User: On Mutator mutT protein from Serratia, one glutamate stands out, sitting on an exposed strand among aromatic neighbors. I have an 80-residue minibinder aimed at that face. What is it working with?

Target sequence: MLFKFTHSSGALAGQSYWATPGGGVEQGESYKQAAVRELQEETGIVCNEVGQCVAQRNFEMMLTNGEMVEAQEKFYVVRVRHREINTDRWSGEEKRVISEHHWWSIEELRTTDEIVYPQNIAEILESI

Starting binder sequence: SSFWSDGEFVVLLRIYSVVSSSGRSGDELLKALADTFKRTYIDGDGDDDDNLAGLSDEQRLQRPVFLQHAYLRYQRKEDQ

The predicted pose of the binder on its target:
């Protein structure tokens, strides 16, 4: 399942991309705890567990204030039997920029001309 | 190989942690990430061409996608 982000203004205006749900680890939280929390916050889906980390990447970036940050991203899989999502916990900004959600098949991911993040998502999903 | 049961659907979750050269963390770092997104993509003209030179399409999306999620997370905290 992916969210479509669509921008109508600013520097990203006219751009759209599909991305995995997720977010940042909070203080005192494990990656798995953050996965459970972010899943509920963004989709309303409640689960007792997440799978093992199935992919990982690291990168650096510079902020506008000159500060350098290093990010570690870990990917987790949750299997569900129902496709219903609840968006009641979305911020006003999320409601403005998230235009769609879709339950992609692997075949759809391999053949789409749309921008999907991460780009190797079909490979990740086949490895699980 | 992967085996999908009939009637099962998958959510792939992207979870991140960040370390800053300034030593800031937590909500201060989240705000700094959100401010960078706002200044660059909402109030500004986007990334500098020098920052984009030689990057693949995936690499070019990494910064705006990452910072946008931090911005959305920050906005969610303010709405609460």
């Amino acid at each position: 399942m992916l969210f479509k982000f669509t921008h109508s203004s600013g520097a990203l205006a006219g751009q759209s991309y599909w991305a995995t749900p997720g977010g940042g680890v909070e203080q005192g939280e494990s990656y798995k705890q953050a996965a459970v929390r972010e899943l509920q916050e963004e989709t309303g889906i409640v689960c007792n567990e997440v799978g093992q980390c199935v992919a990982q990447r690291n990168f650096e970036m510079m902020l506008t204030n000159g500060e350098m940050v290093e990010a570690q991203e870990k990917f987790y899989v949750v299997r569900v039997r129902h496709r219903e999502i609840n968006t009641d916990r979305w911020s006003g900004e999320e409601k403005r920029v998230i235009s769609e959600h879709h339950w992609w098949s692997i075949e759809e991911l391999r053949t789409t001309d749309e921008i999907v993040y991460p780009q190797n998502i079909a490979e990740i999903l086949e490895s699980i | 190989s992967s085996f999908w049961s009939d009637g099962e659907f998958v959510v792939l979750l992207r979870i991140y942690s960040v370390v800053s050269s300034s030593g800031r963390s937590g909500d201060e770092l989240l705000k700094a990430l959100a401010d960078t997104f706002k200044r660059t993509y909402i109030d500004g003209d986007g990334d500098d061409d020098d920052n984009l030179a030689g990057l693949s399409d995936e690499q070019r999306l990494q910064r705006p996608v990452f910072l946008q999620h931090a911005y959305l997370r920050y906005q969610r905290k303010e709405d609460q």

Advisor: That glutamate is the target's E73, with F75 and Y76 close by. The binder's first strand, F9 to S20, runs along the target strand from E67 to V80 and pairs with it backbone to backbone. In the starting design, the binder's R14 forms a salt bridge with E73. The binder's second helix, E58 to D79, covers target residues such as F59, M61 and Y17, and its far end carries positive charges toward the target's E26, E38, E41 and E94. The structures and the outcomes are all computed, not measured: each verdict is a prediction drawn from a modeled complex of the two proteins.

User: Start with L13M in the binder's strand plus E58T at the start of its second helix. Rank that variant against the working design: which binds the target more strongly?

Advisor: Neither; they are predicted to be equivalent, so the starting design stays. L13 sits against the target's P21, A35 and L39. M13 keeps P21 and L39, trades A35 for E38, and still pairs with Y76 through its backbone. E58 has a salt bridge with R57 and touches Y117 and Q119, while T58 keeps only Q119, now with a hydrogen bond. Methionine is also large and nonpolar, which probably helps position 13 tolerate it.

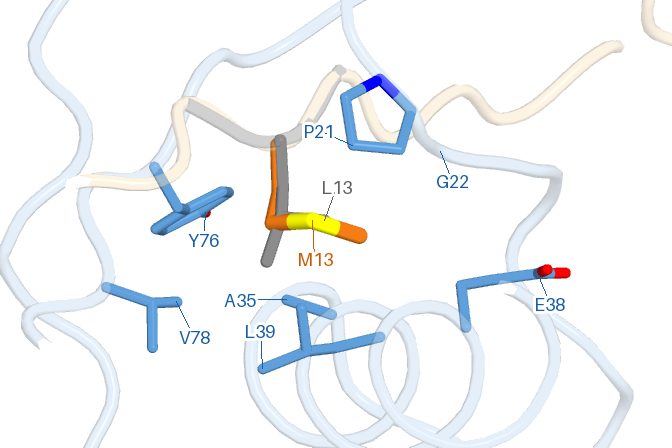
L13M, with the old side chain gray, the new one orange and target residues including P21, A35, E38 and L39 blue. In every panel, a dashed line is a polar contact in that particular model; the text follows the consensus of the predictions, so the two can differ.

User: Now V10A and I15L, both in the binder's strand. Might that variant be expected to bind the target more poorly?

Advisor: Yes, far more poorly, by prediction, and neither replacement is kept. In the working design V10 pairs with the target's M1 through its backbone, and I15 lies against Y31, A34, A35, E38 and Y76 while pairing with K74. For the variant, the model doesn't settle on a reliable placement of A10 or L15, so there are no new contacts to compare. The cause stays open, and the two replacements can't be separated.

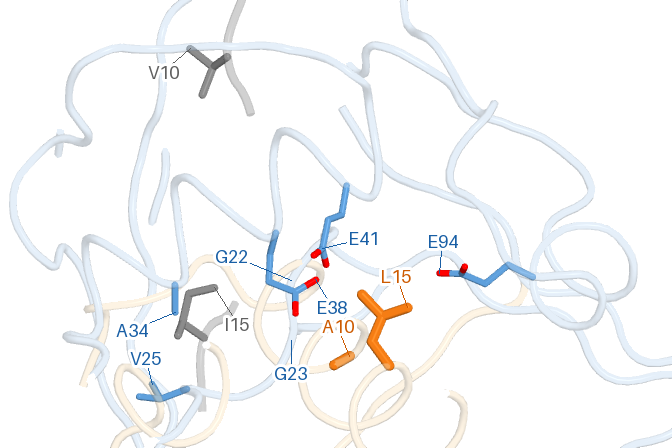
V10A and I15L, with the variant laid onto the earlier design's pose near target residues A34, E38 and E41.

User: I'm thinking about R14T and I15N together, at neighboring positions on the strand. Worth it?

Advisor: Probably, yes. A plain gain in binding is predicted, and both replacements enter the working design. R14 has the salt bridge with E73 and also touches F75 and Y117. T14 gives up that salt bridge and Y117, but it hydrogen-bonds to T20 and keeps its backbone pairing with P21 and G23. N15 loses Y31, E38 and Y76, keeps A34 and A35, and adds a hydrogen bond to the backbone of G23. The binder's Y16 now hydrogen-bonds to E73, so that glutamate still has a polar partner, which may soften the loss of R14. The gain belongs to the pair, since nothing here separates them.

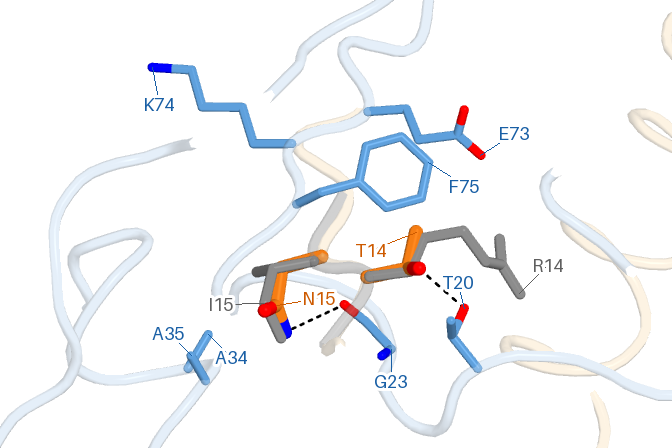
R14T and I15N, beside target residues T20, G23, A34, A35 and E73.

User: Next, P64R on the binder's second helix. Is binding gained or reduced?

Advisor: Gained, by prediction, and plainly so; R64 joins the working design. P64 has no steady contact with the target. R64 lies against L12 and Y17. As this is the only replacement, the predicted gain is its own, and the likely reason is reach: a long side chain touches a surface that the short proline leaves alone.

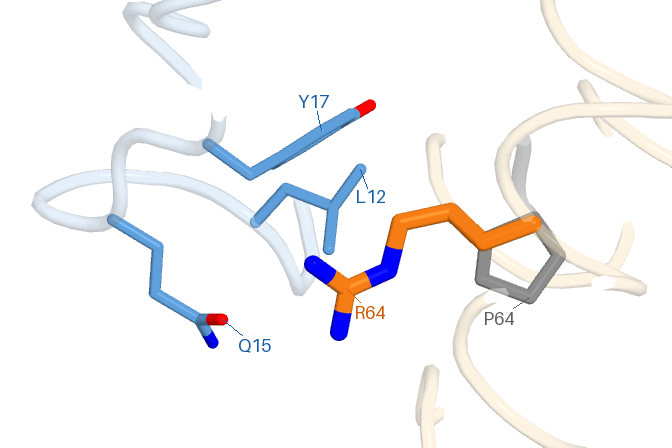
P64R, beside target residues L12, Q15 and Y17.

User: From there, T14N in the strand with D79E at the end of the second helix. In what direction, if any, would they move binding to the target?

Advisor: No direction; predicted binding stays put, and the working design is unchanged. T14 hydrogen-bonds to T20, whereas N14 hydrogen-bonds to E73 instead. Both rest against E73 and F75 and keep the backbone pairing with P21 and G23. D79 touches S91 and hydrogen-bonds to the backbone of G92, and E79 does the same. Both replacements stay polar and close in size, which fits the flat result.

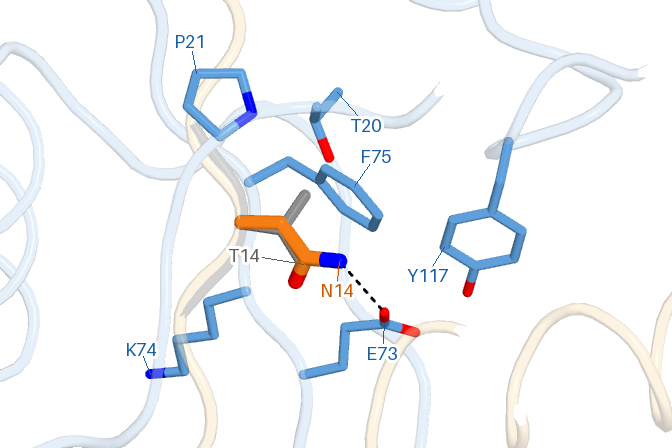
T14N, beside target residues T20, E73 and F75.

User: Q68R, in the middle of the second helix. How does it rank against the working design?

Advisor: Neither comes out ahead; they look equivalent in the predictions, and Q68 stays. Q68 touches the target's F5 and hydrogen-bonds to H7 and Y17. R68 keeps all of that and also lies against Y17. Elsewhere, the binder's Y41 loses its backbone pairing with A11, and H69 loses its hydrogen bond to the backbone of T20. Those losses may offset the extra contact.

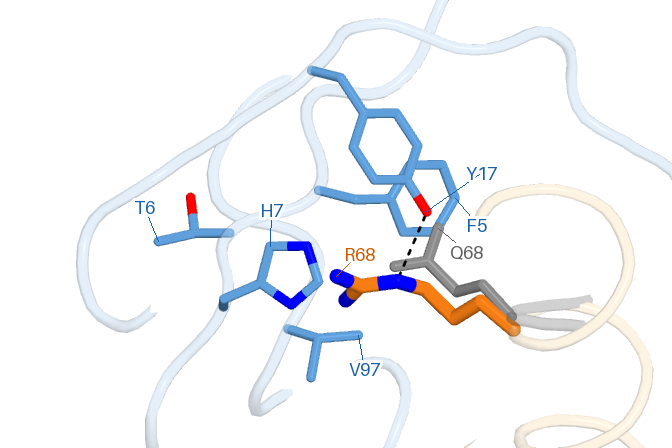
Q68R, beside target residues F5, H7 and Y17.

User: T14N again, this time with F66L on the second helix. Might that variant be expected to bind the target more poorly?

Advisor: No; binding is expected to be similar, and neither replacement is carried forward. N14 again exchanges the hydrogen bond to T20 for one to E73. F66 lies against F59, M61 and A71, while L66 keeps only F59. The binder's Y16 also loses its hydrogen bond to E73, so N14 may be standing in for it there.

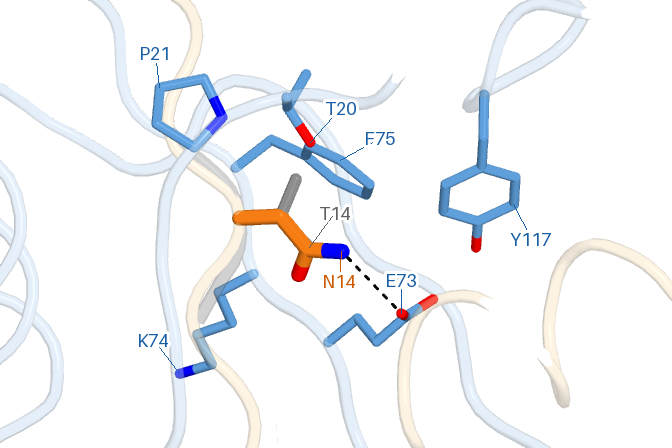
T14N, in the variant that also carries F66L, beside target residues T20, E73 and F75.

User: What about F66L alone? Worth it?

Advisor: Not for binding; no change is predicted, so F66 stays. Here L66 keeps F59 and M61 and loses only A71. Leucine is smaller than phenylalanine but still nonpolar, which probably suits these neighbors well enough. Y16 again loses its hydrogen bond to E73, this time with no N14 to replace it, and the prediction still holds level.

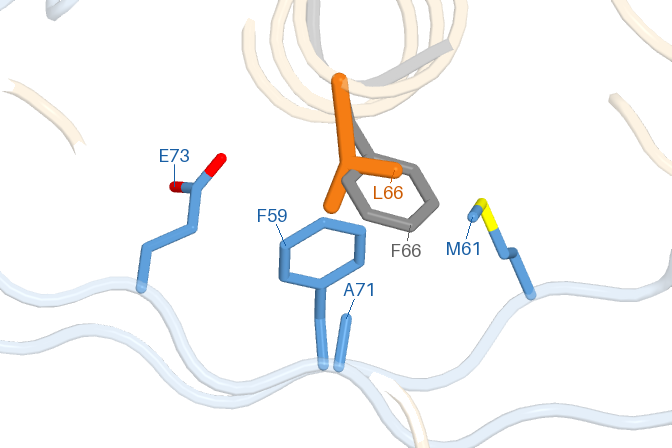
F66L, beside target residues F59, M61 and A71.

User: Then R24K, in the loop after the binder's strand. Is binding gained or reduced?

Advisor: Neither; the prediction is unchanged, and R24 remains. R24 has a salt bridge with the target's E67 and rests against it, and K24 does both as well. The positive charge is preserved, which is probably what matters opposite a glutamate.

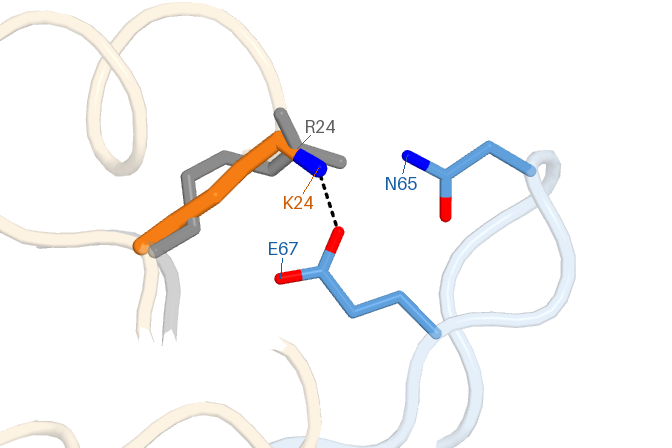
R24K, beside target residues N65 and E67.

User: F9L at the start of the strand, with L72Y on the second helix. In what direction, if any, would they move binding?

Advisor: None, by prediction; the working design stays as it was. F9 lies against R81, H82, R83 and W103. L9 gives up R81, touches V80 instead, and keeps the backbone pairing with V80. L72 sits against F5, E93, E94 and V97, and Y72 keeps all but V97. Both replacements leave a bulky, largely nonpolar side chain in place, a plausible reason for the tie.

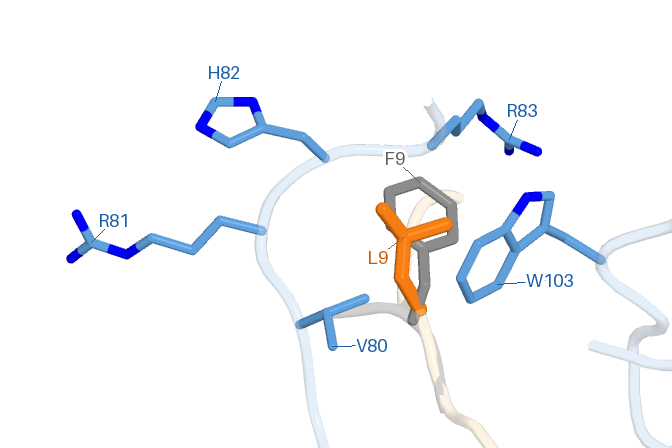
F9L, beside target residues V80, R81, H82 and W103.

User: N15I would bring back the starting residue at position 15, on its own. Rank it against the working design: which binds more strongly?

Advisor: They are predicted to be equivalent, and N15 is retained. I15 recovers contact with the target's E38 and Y76 and loses the hydrogen bond to the backbone of G23. Both versions touch Y31, A34 and A35 and pair with K74. Nonpolar contact and a polar bond seem to balance here. It also hints that the earlier gain from R14T with I15N may owe more to position 14, though that pair is never split in its original setting.

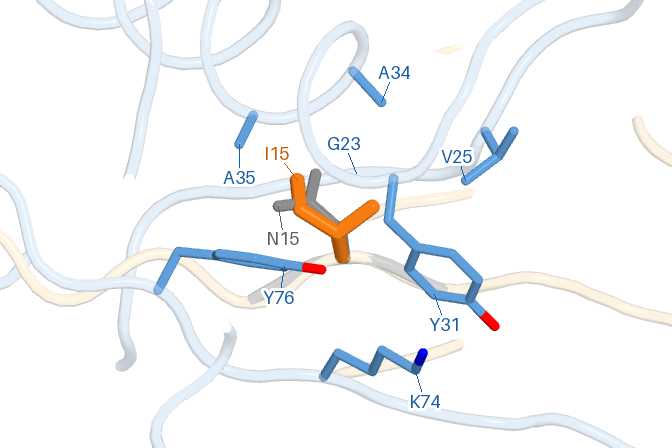
N15I, beside target residues G23, A34, A35, K74 and Y76.

User: L13I with S20P, at the middle and end of the strand. Might that variant be expected to bind the target more poorly?

Advisor: No; similar binding is expected, and neither replacement is adopted. I13 keeps A35 and L39, gives up P21 for V78, and still pairs with Y76. S20 hydrogen-bonds to E67, but P20 can't do so through its side chain and only grazes E67, M68 and V69. The nearby S22 and R24 also engage E67 in the working design, which may be why losing one partner costs little.

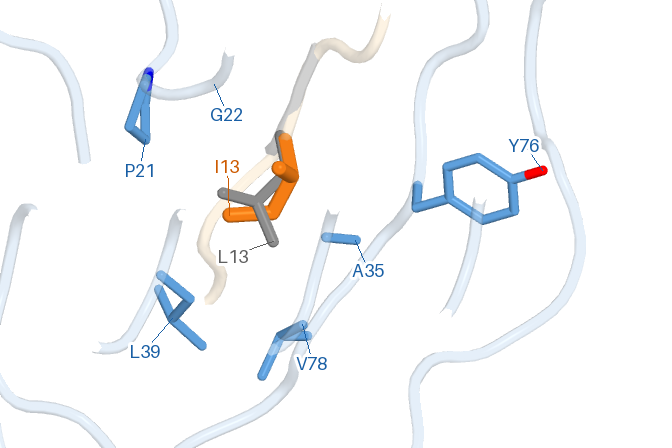
L13I, beside target residues P21, A35, L39 and V78.

User: I'm thinking about N15I once more, now with D79E. Worth it?

Advisor: Not for binding; no change is predicted, and the working design stands. I15 makes the same exchange as before, with E38 and Y76 in and the G23 backbone bond out. E79 still touches S91 and hydrogen-bonds to the backbone of G92. Aspartate and glutamate share a charge, so a tie is unsurprising.

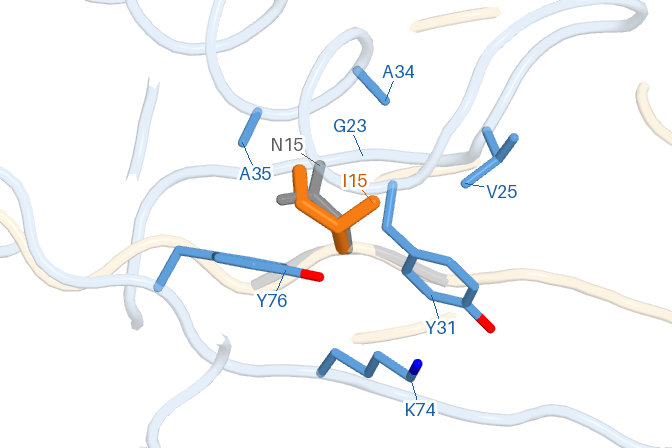
N15I, in the variant that also carries D79E, beside target residues G23, A34, A35 and Y76.

User: E58H and V65Q, both on the second helix. Is binding gained or reduced?

Advisor: Reduced, by prediction, and plainly; both replacements are dropped. E58 has its salt bridge with R57, while H58 has hydrogen bonds to R57 and Q119 instead. V65 lies against Y17, A19 and Y117, and Q65 loses A19. E58T also gave up the salt bridge, with no predicted penalty, so the polar glutamine in a largely nonpolar spot is the likelier problem. That is an inference, because the two aren't tested apart.

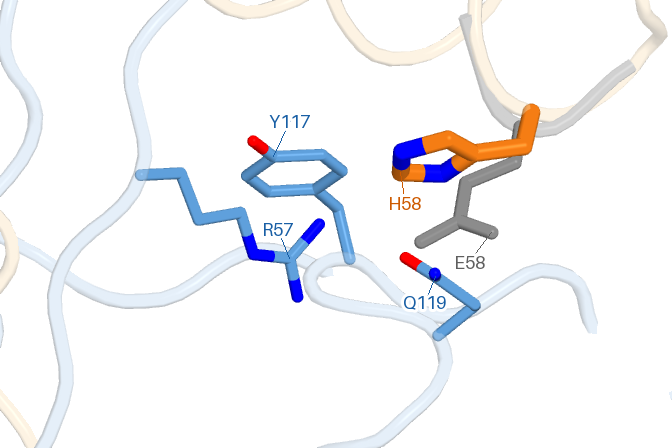
E58H, beside target residues R57, Y117 and Q119.

User: S2Y near the binder's front end, with L12T in the strand. In what direction, if any, would they move binding?

Advisor: Upward, by prediction, and plainly; both enter the working design. Neither S2 nor Y2 has a steady contact with the target. L12 lies against T20, F75, P118, I121 and I124, while T12 keeps only T20 and F75. Local contacts therefore shrink while the predicted ranking improves, and the contacts don't explain why. The credit stays with the pair.

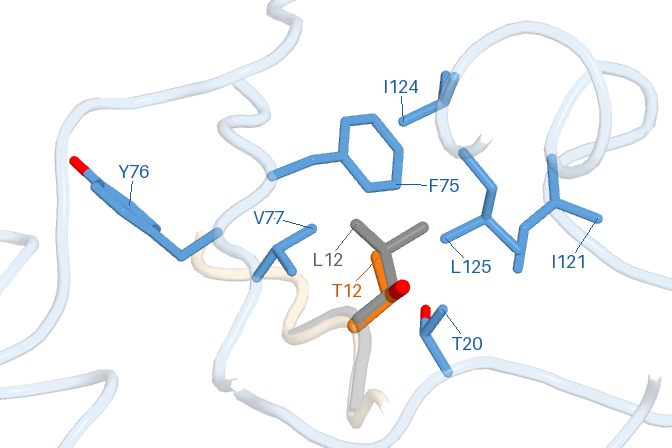
L12T, beside target residues T20, F75, I121 and I124.

User: N51R in a loop, with R73K on the second helix. How does that variant rank against the working design?

Advisor: The working design is predicted to bind more strongly, by a plain margin, so neither replacement is kept. N51 makes only slight contact with M61, M62 and T64, and R51 rests against T64. R73 has salt bridges with E26 and E41. K73 keeps E26, adds a hydrogen bond to the backbone of G24, and loses E41. Losing one of two charge pairs fits the drop, but N51R came along too, so the cause isn't isolated.

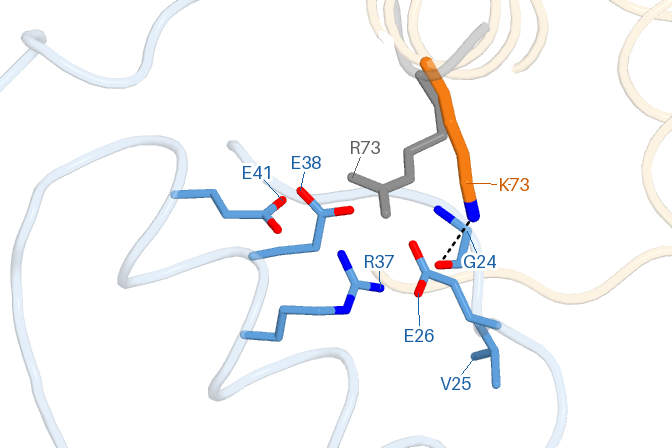
R73K, beside target residues G24, E26, R37 and E41.

User: R63E and R64I, neighbors on the second helix. Might that variant be expected to bind the target more poorly?

Advisor: Yes, plainly poorer binding is expected, and the working design stays. R63 touches F59 and M61 and hydrogen-bonds to the backbone of E60. E63 keeps only M61. I64 still rests against L12 and Y17, just as R64 does. The visible losses are at 63, where a negative charge now sits near the target's E60, a plausible cause. R64I can't be cleared, though, since it is never tried alone.

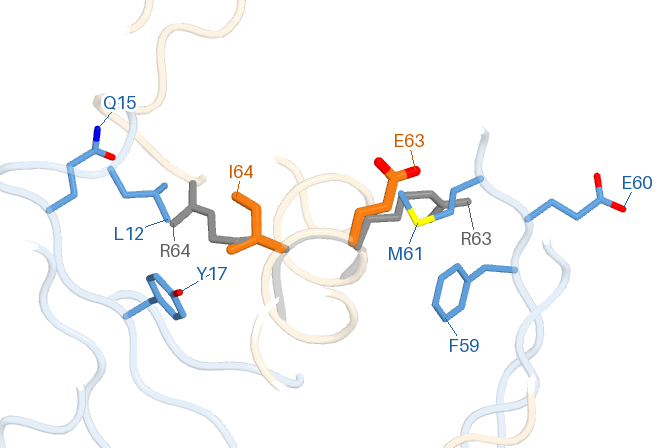
R63E and R64I, beside target residues L12, Y17, F59, E60 and M61.

User: So where does the working design end up?

Advisor: It is the one that carries S2Y, L12T, R14T, I15N and P64R, and it is predicted to bind far more strongly than the starting design. Whether it really binds is unknown.

Final binder sequence: SYFWSDGEFVVTLTNYSVVSSSGRSGDELLKALADTFKRTYIDGDGDDDDNLAGLSDEQRLQRRVFLQHAYLRYQRKEDQ

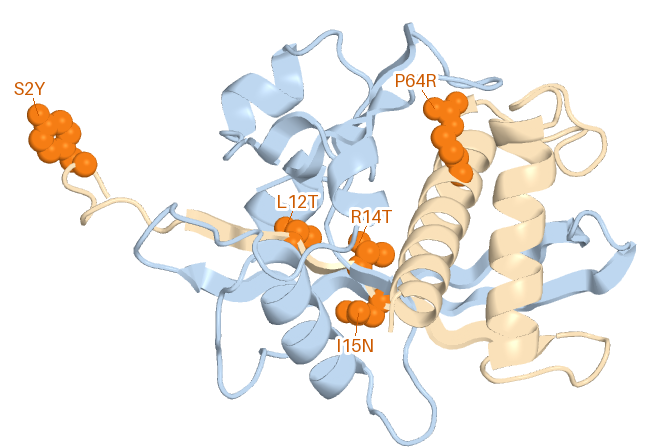
The whole final complex, with the target pale blue, the binder pale orange, and the side chains that differ from the start shown as orange spheres.

User: What does this target want from a binder, then?

Advisor: First, a strand to pair with its own. In the final model, binder positions 9, 11, 13, 15, 17 and 19 pair through their backbones with the target's V80, V78, Y76, K74, Q72 and E70. Position 13 faces P21, A35 and L39 and accepts leucine, methionine or isoleucine in the predictions, so it seems to need nonpolar bulk more than one exact shape. Position 9 tolerates phenylalanine or leucine beside H82 and W103.

Small polar residues are favored at 14, where threonine and asparagine rank alike near T20 and E73. Position 15 takes asparagine or isoleucine. Be wary of leucine there and alanine at 10, since that pair is predicted to be far worse, though which one does the harm is unknown. Threonine at 12 arrived with a predicted gain, shared with S2Y and unexplained by contacts.

On the second helix, keep nonpolar side chains at 65 and 66, against Y17, Y117, F59 and M61; position 66 accepts phenylalanine or leucine. Arginine at 64 has the clearest support, as it improved the prediction alone by reaching L12 and Y17.

Finally, match the target's acidic patches with positive charge. Arginine or lysine at 24 answers E67. Arginine at 73 reaches both E26 and E41, and R76 meets E41 and E94. The predictions favor keeping arginine at 63 and 73, and avoiding a negative charge at 63 or a polar side chain at 65. Each of those warnings comes from a paired variant, so treat them as leads to test one at a time.